# A nanobody against a Moraxella surface adhesin

The binder covers a patch of strands and adjoining loops on a surface-adhesin E family protein from Moraxella atlantae, where tyrosines lie among polar and charged side chains. All structures and outcomes here are computed, with nothing measured in a laboratory.

Target sequence: KDCEQVLSFFTKTYYAKAQKTADGKFYNSTVRQWKGDCANNKMSSQGYIYYTKGGSVVDSAQRNYNNWQTVYPDTVGESELNAACLLAGYRSTP

Starting nanobody: QVKLEESGGGLVQAGGSLRLSCAASGSTSSISPMGWFRQAPGKEREFVADIFWRSGTTYYADSVKGRFTIYRDNYKNTVYLQMNSLKPEDTAVYYCNAQAFLSFKNYWGQGTQVTVSS

The predicted pose of the binder on its target:
């Protein structure tokens, strides 16, 4: 419906302790792929890549549809969306 | 080559609960995510919830958070949607969806009707 201020971006997370997939594989960092809707303040989780400490891919997955969710104040999601929207020039926020 | 069979729909009073099931068969080793969409009369199909198979990560539409829970059976290719505190606006045909990992093709079930009476 409204696509005017939609952008794609990635976030990275590093873990001090190895994390474990449901099928038993270990990973130490993730890259998550998002779409951000800067006009409506929503994010959609598009996928991820899980990495070993050495940088090898453990798992990756993505969806080809959107699961838009409202981004609420004082969440990590708010910080991530705001940063992406500011860099893209779609936002000059409160 | 993935076939999805939904079950568990029906008529329920507002405030009640239902559990939907979606069993996948065929070439299921490469599907993720699996989940649910719904379509009310006169409305477009909307996302409800899904789960990434290997990570176990779940996602929910805003309208169902806190009321619906998606989970999988580790020993079957089956996902469930536990629907609690149902409201008349949850009335819809619920469709199971599974996405093929490499082709990005979506497979859909035939749908199961959920009707919530006030």
């Amino acid at each position: 419906k409204d696509c005017e201020q939609v952008l794609s971006f990635f976030t990275k997370t590093y873990y001090a302790k190895a994390q474990k997939t449901a099928d038993g594989k270990f990973y130490n960092s993730t890259v998550r792929q998002w779409k951000g809707d800067c006009a409506n303040n929503k994010m959609s989780s598009q996928g991820y890549i899980y990495y070993t400490k050495g940088g090898s891919v453990v798992d990756s997955a993505q969806r080809n549809y959107n699961n838009w969710q409202t981004v609420y104040p004082d969440t990590v999601g708010e910080s991530e969306l705001n940063a992406a929207c500011l860099l893209a020039g779609y936002r000059s926020t409160p | 080559q993935v076939k999805l069979e939904e079950s568990g729909g029906g008529l329920v009073q507002a405030g009640g609960s239902l559990r939907l099931s979606c069993a996948a068969s065929g070439s299921t080793s490469s599907i993720s995510p699996m989940g649910w969409f719904r379509q009310a009369p006169g409305k477009e199909r909307e996302f409800v919830a899904d789960i990434f198979w290997r990570s176990g990560t779940t996602y929910y539409a805003d309208s169902v958070k806190g009321r619906f829970t998606i989970y999988r059976d580790n020993y079957k290719n089956t996902v469930y949607l536990q629907m609690n505190s149902l409201k008349p606006e949850d009335t819809a045909v619920y469709y199971c969806n599974a996405q093929a990992f490499l082709s990005f093709k979506n497979y859909w079930g035939q749908g199961t009707q959920v009707t919530v009476s006030s």

Numbering runs sequentially along each chain, without an antibody scheme. At the start, the binder's CDR2 loop reaches from target A22 and D23 across Y48 to R63. CDR3 meets target Q62 and N64, while framework residues cover target Y65, N67, Q69 and T70. Every edit is to the binder, and each variant is compared with the running best, initially the starting design.

## CDR3 and the tip of CDR2

What happens with F101Y and F104H, both in CDR3? Predicted affinity holds level, and the starting design stays. Either ring at 101 only grazes target S60. H104 gives up the phenylalanine's contact with target Q62 but keeps the backbone hydrogen bond to target N64, which suggests that the large hydrophobic ring is dispensable here.

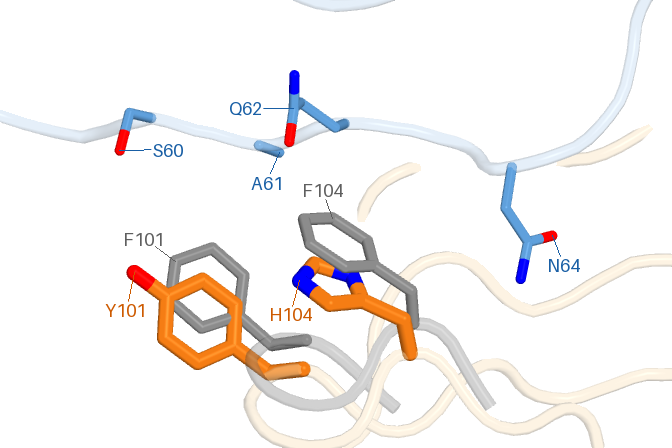
F104H and F101Y near target S60, A61, Q62 and N64, with old side chains gray, new ones orange and target residues blue. Here and below, any dashes link polar atoms that lie close in one sampled model; the discussion ignores those that don't recur across predictions.

How does S55A in CDR2 fare alongside F101R? Predicted affinity rises, and both edits enter the running best. S55 hydrogen-bonds to target Y48, whereas alanine rests against both Y48 and Y50, a reasonable setting for a methyl group. R101 replaces a glancing contact with a hydrogen bond to the backbone of target S60. Either edit could supply the gain.

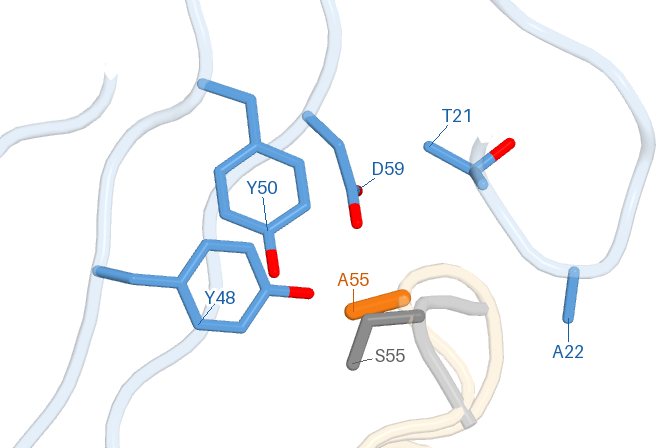
S55A beside target Y48, Y50 and D59.

What about R54T with Y59L, both in CDR2? Predicted affinity falls steeply, and the pair is dropped. The variant cannot be placed reliably, so only the old contacts are known. R54 forms salt bridges with target D23 and D59, while binder Y59 hydrogen-bonds to target S45 and leans on R63. Threonine lacks the arginine's reach and leucine lacks the hydroxyl, but their effects cannot be separated.

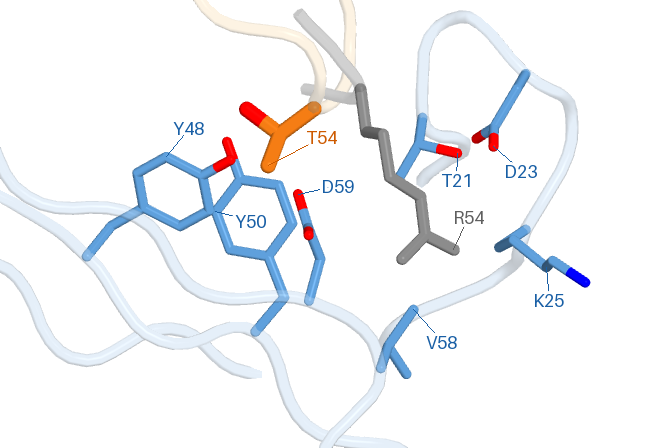
R54T laid onto the earlier design's pose, near target D23, K25 and D59.

And R54N with N97L in CDR3? This pair raises predicted affinity and is carried forward. N54 exchanges the salt bridges for hydrogen bonds to target D23 and D59, keeps the backbone bond to target A22, and removes a positive charge near target K25. L97 sits against target Y65, which the asparagine only brushed. Both changes look chemically sensible, though neither is tested alone.

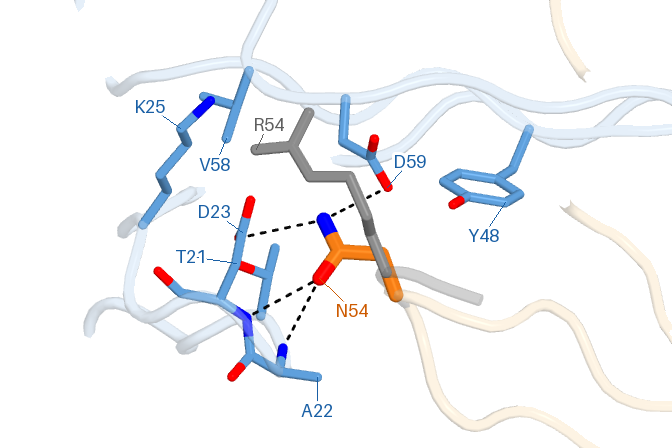
R54N among target A22, D23, K25 and D59.

Do T57P in CDR2 and R101K make a difference? Predicted affinity is essentially unchanged, so neither is kept. Proline loses a faint contact with target Y50. Lysine preserves the arginine's contacts with target S60 and A61 and adds a salt bridge to target D59. Either basic residue seems to suit 101, and an added salt bridge evidently does not guarantee a gain.

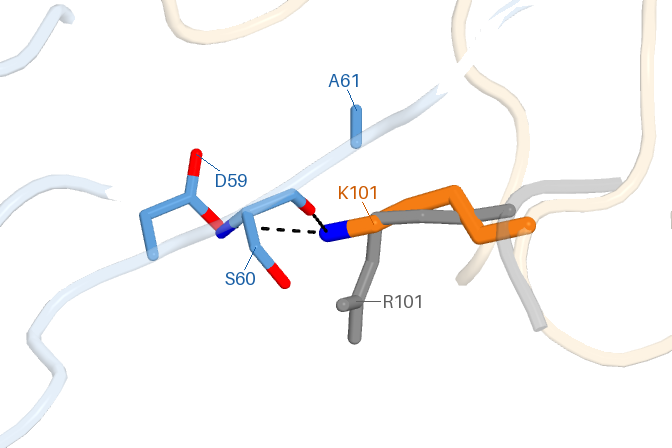
R101K beside target D59, S60 and A61.

## Along CDR2

What follows from Y59H and L97F? Predicted affinity falls, and both are discarded. H59 retains the tyrosine's contacts with target S45 and R63, adds a hydrogen bond to R63 and reaches target Q69. F97 meets target Y65 as leucine did. In the framework, binder K65 loses a hydrogen bond to target Q69 while binder Y60 gains one through its backbone. These contacts do not explain the decline.

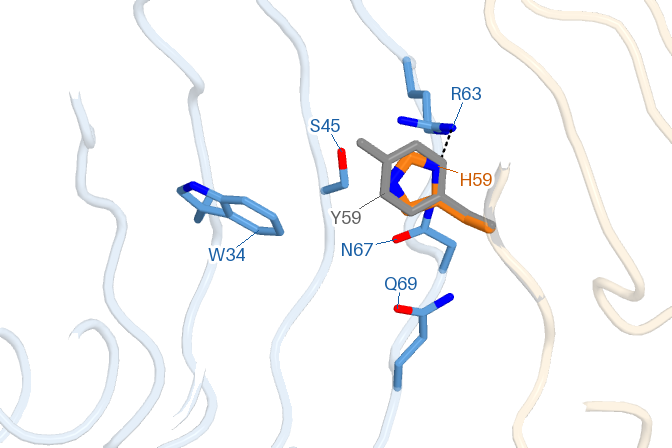
Y59H near target S45, R63, N67 and Q69.

How do N54F and A55G work together? They lower predicted affinity, leaving the running best in place. F54 keeps the backbone bond to target A22, but its ring lies against target D23 and D59 without the asparagine's hydrogen bonds. G55 has no methyl group to set against target Y48 and Y50. A nonpolar ring beside acids, a looser loop, or both may be responsible, even though binder R101 gains a salt bridge to target D59.

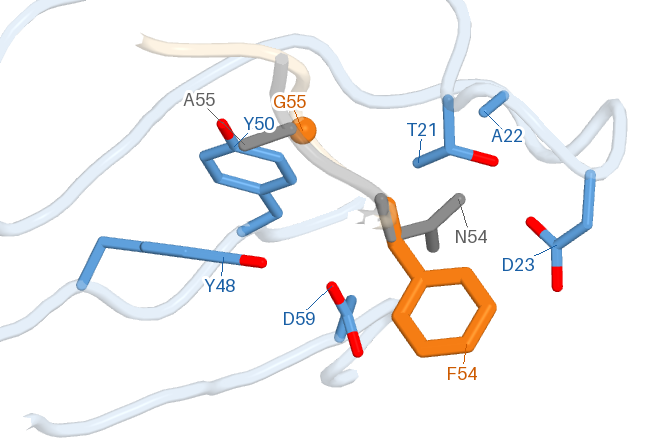
N54F and A55G near target A22, D23, Y48, Y50 and D59.

What if D50N and F52N put asparagines into CDR2? Predicted affinity falls sharply, no dependable complex emerges, and neither edit is retained. In the running best, binder D50 forms a salt bridge with target R63 and a hydrogen bond with target Y65. F52 covers target G47, Y48 and the stretch from A61 to R63. The variant removes both a charge and a broad ring from around that arginine, and either loss could matter.

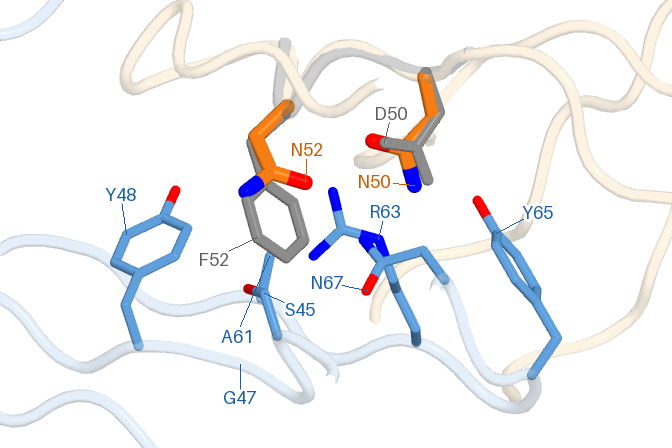
F52N and D50N laid onto the earlier design's pose, near target Y48, R63 and Y65.

Where does T28I in CDR1, paired with F52E, lead? Predicted affinity rises, making this variant the running best. Neither residue at 28 holds a lasting contact with the target. E52 trades some of the ring's coverage for salt bridges to target R32 and R63 and a hydrogen bond to target Y50. Binder S32 and D50 gain hydrogen bonds to target Y48 and N67, respectively, while N54 loses those to target D23. An acid between arginines is the likelier source of the gain, although T28I could act indirectly.

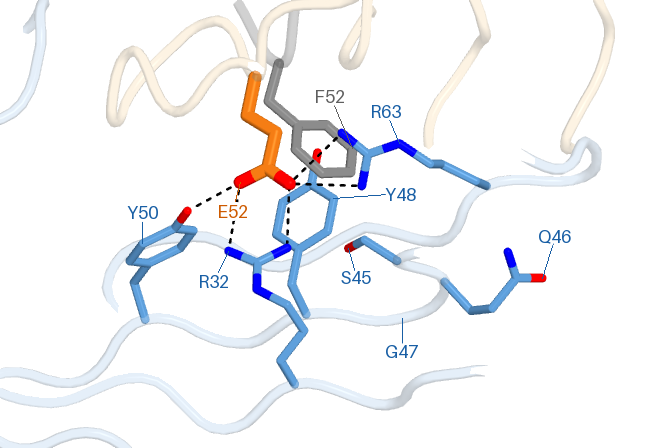
F52E among target R32, Y48, Y50 and R63.

## The CDR2 tip and the target's R63–Y65 loop

What comes of N54R with N106D in CDR3? Predicted affinity hardly moves, and the edits are set aside. Like asparagine, R54 touches target T21 and D59 and keeps the backbone bond to A22. It adds a salt bridge to target D23 and a hydrogen bond to the backbone of target V58, with no net benefit. D106 accepts the asparagine's role of hydrogen-bonding to target N64.

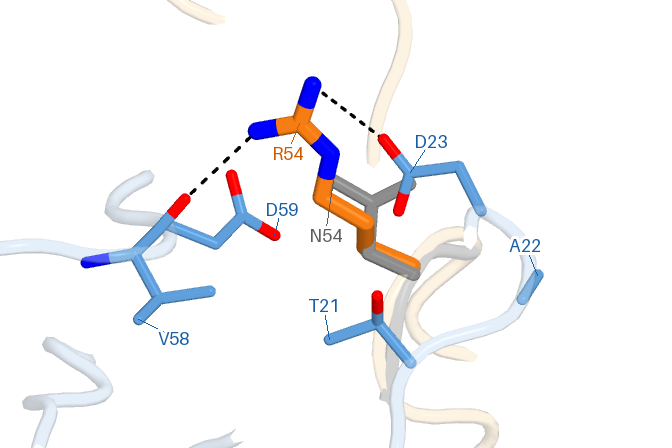
N54R near target T21, A22, D23, V58 and D59.

How does the design respond to D50M and Q99M? A large fall in predicted affinity rules out the pair, and the binder's position becomes uncertain. Binder D50 has been engaging target R63, Y65 and N67, while Q99 in CDR3 hydrogen-bonds to the backbone of target Q62 and N64. Methionine is a poor substitute for either polar group, so both sides of this loop probably lose partners.

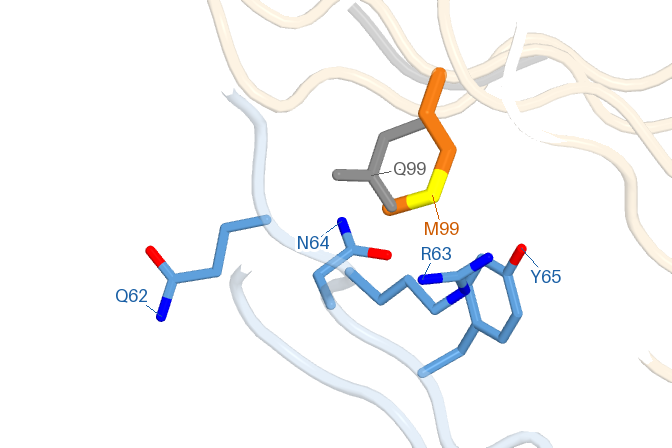
Q99M laid onto the earlier design's pose, beside target Q62, R63, N64 and Y65.

What does N54R do when joined by A100E in CDR3? Predicted affinity stays about the same, as the running best also does. R54 again adds its links to target D23 and V58. Neither alanine nor glutamate at 100 engages the target consistently, so the new charge has no evident partner.

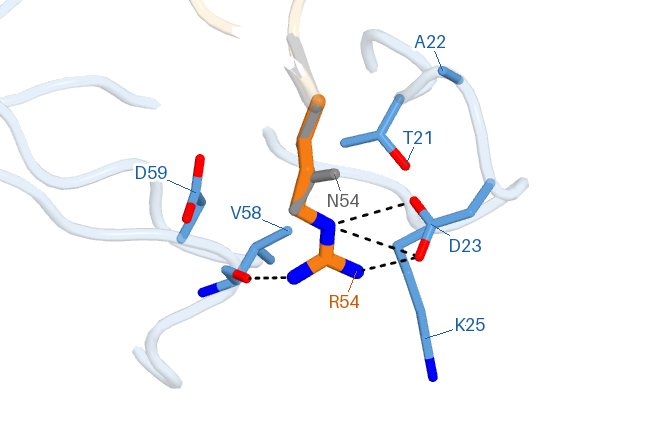
N54R with target A22, D23, K25, V58 and D59.

And if N54R comes with L97N, restoring both starting residues? There is no clear change in predicted affinity, so N54 and L97 remain. R54 makes the same added contacts, while N97 only skims target Y65. The opposite edits helped earlier, so their value appears to depend on context. Perhaps E52 has made them less important by changing how CDR2 sits.

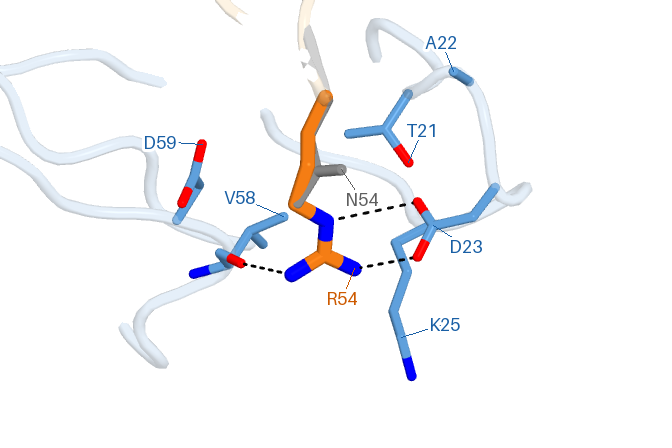
N54R alongside target T21, D23, V58 and D59.

What is the effect of D50L with N106K? Predicted affinity falls a long way, with no trustworthy placement, and the variant is abandoned. Leucine cannot reproduce the aspartate's salt bridge to target R63 or its hydrogen bonds to target Y65 and N67. Lysine puts a longer, positive side chain where N106 bonds to target N64. Suspicion grows around position 50, but N106K may contribute.

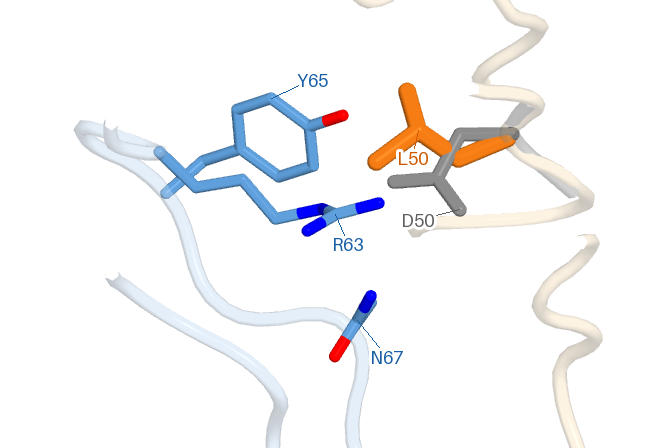
D50L laid onto the earlier design's pose, near target R63, Y65 and N67.

## Around target Y48 and R63

How do E52F and R101F, a return to the starting phenylalanines, compare? Predicted affinity falls, so E52 and R101 stay. F52 spreads over target Y48 and A61 to R63, but the salt bridges to target R32 and R63 vanish. F101 loses the arginine's salt bridge to target D59 and only brushes target S60 and A61. The result fits a preference for complementary charge at one or both positions.

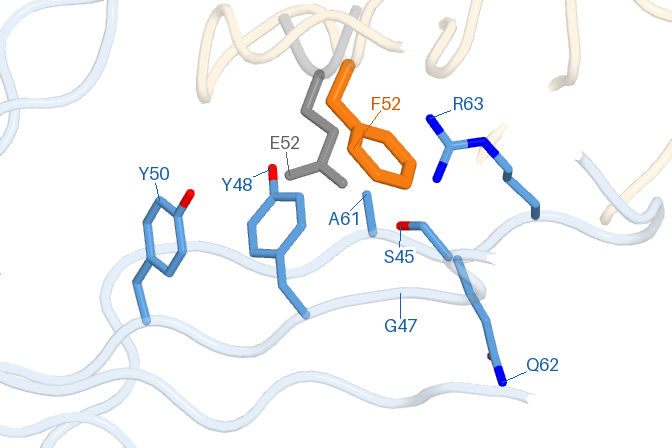
E52F beside target Y48, Y50, A61, Q62 and R63.

What happens when D50Q and E52N replace the CDR2 acids with amides? Predicted affinity falls heavily, no convincing arrangement is found, and the acids are retained. Amides can hydrogen-bond, but they cannot form the salt bridges that binder D50 makes with target R63 and E52 makes with R32 and R63. Polarity alone seems insufficient here.

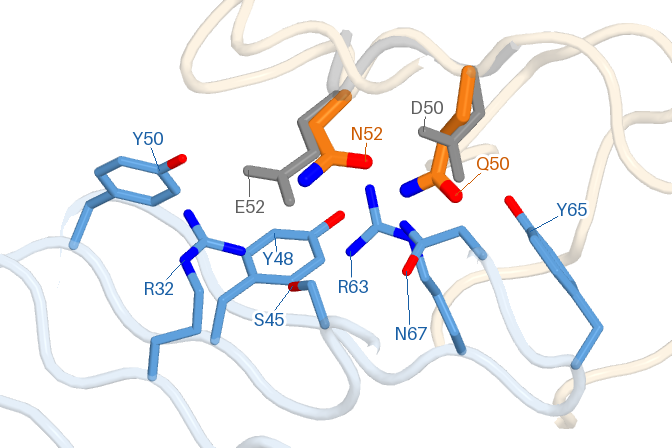
E52N and D50Q laid onto the earlier design's pose, near target R32, Y50, R63 and Y65.

What about P33F in CDR1 together with E52F? The fall in predicted affinity is large, and neither is adopted. F33 keeps the proline's contacts with target R63 and Y65 and extends to Q62. F52 again forfeits the salt bridges, and binder S32 loses its hydrogen bond to target Y48. The fall exceeds that of the other E52F variant, so a bulky ring may crowd this spot or alter CDR1, though the contacts do not establish this.

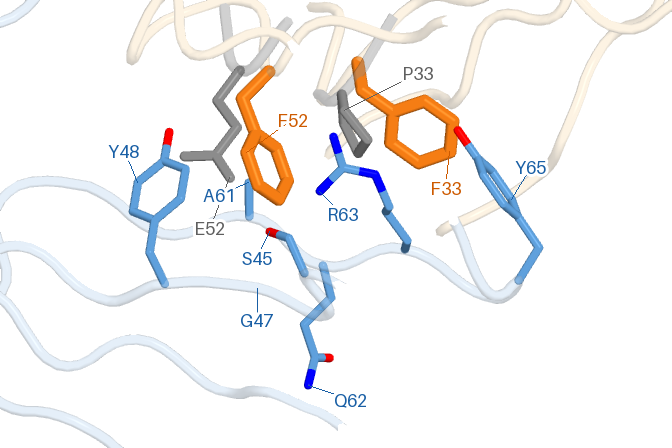
E52F and P33F near target Y48, Q62, R63 and Y65.

## The whole interface

The best design overall is the variant that introduced T28I and F52E, and it also carries R54N, S55A, N97L and F101R. Its modelled interface is confident, and its predicted affinity is far above that of the start.

Final nanobody: QVKLEESGGGLVQAGGSLRLSCAASGSISSISPMGWFRQAPGKEREFVADIEWNAGTTYYADSVKGRFTIYRDNYKNTVYLQMNSLKPEDTAVYYCLAQARLSFKNYWGQGTQVTVSS

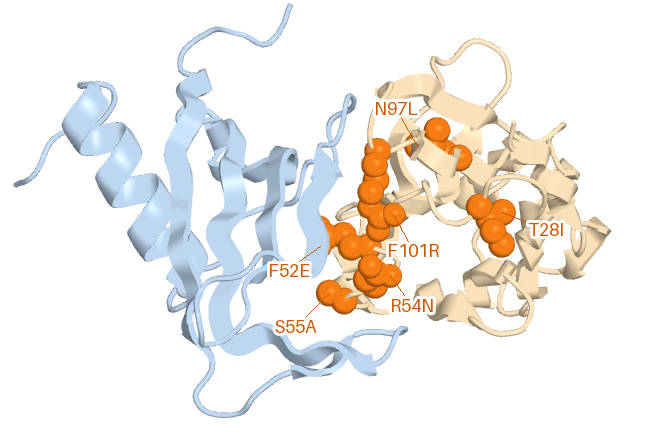
The final complex, with the target pale blue, the binder pale orange and side chains that differ from the start as orange spheres.

## What this target wants from a binder

The predictions favor acids facing the target's arginines: binder D50 at R63, and E52 between R32 and R63. Every variant that replaces D50 does far worse, although each carries a second edit. Around this centre, they favor retaining binder P33, Y59 and Q99. Binder F37 and F47 cover target Y65, and binder D62 holds target T70, but these framework positions are untested.

At binder position 54, asparagine and arginine fare similarly once E52 is present, both keeping the backbone bond to target A22. Alanine suits 55, against the target's tyrosines, and arginine or lysine suits 101, near target D59. There appears to be latitude for leucine or asparagine at 97, alanine or glutamate at 100, phenylalanine or histidine at 104, and asparagine or aspartate at 106.

The predictions argue against neutralizing the CDR2 acids. With less certainty, because the edits come in pairs, they also discourage phenylalanine at 33 or 54, threonine at 54, glycine at 55, and leucine or histidine at 59.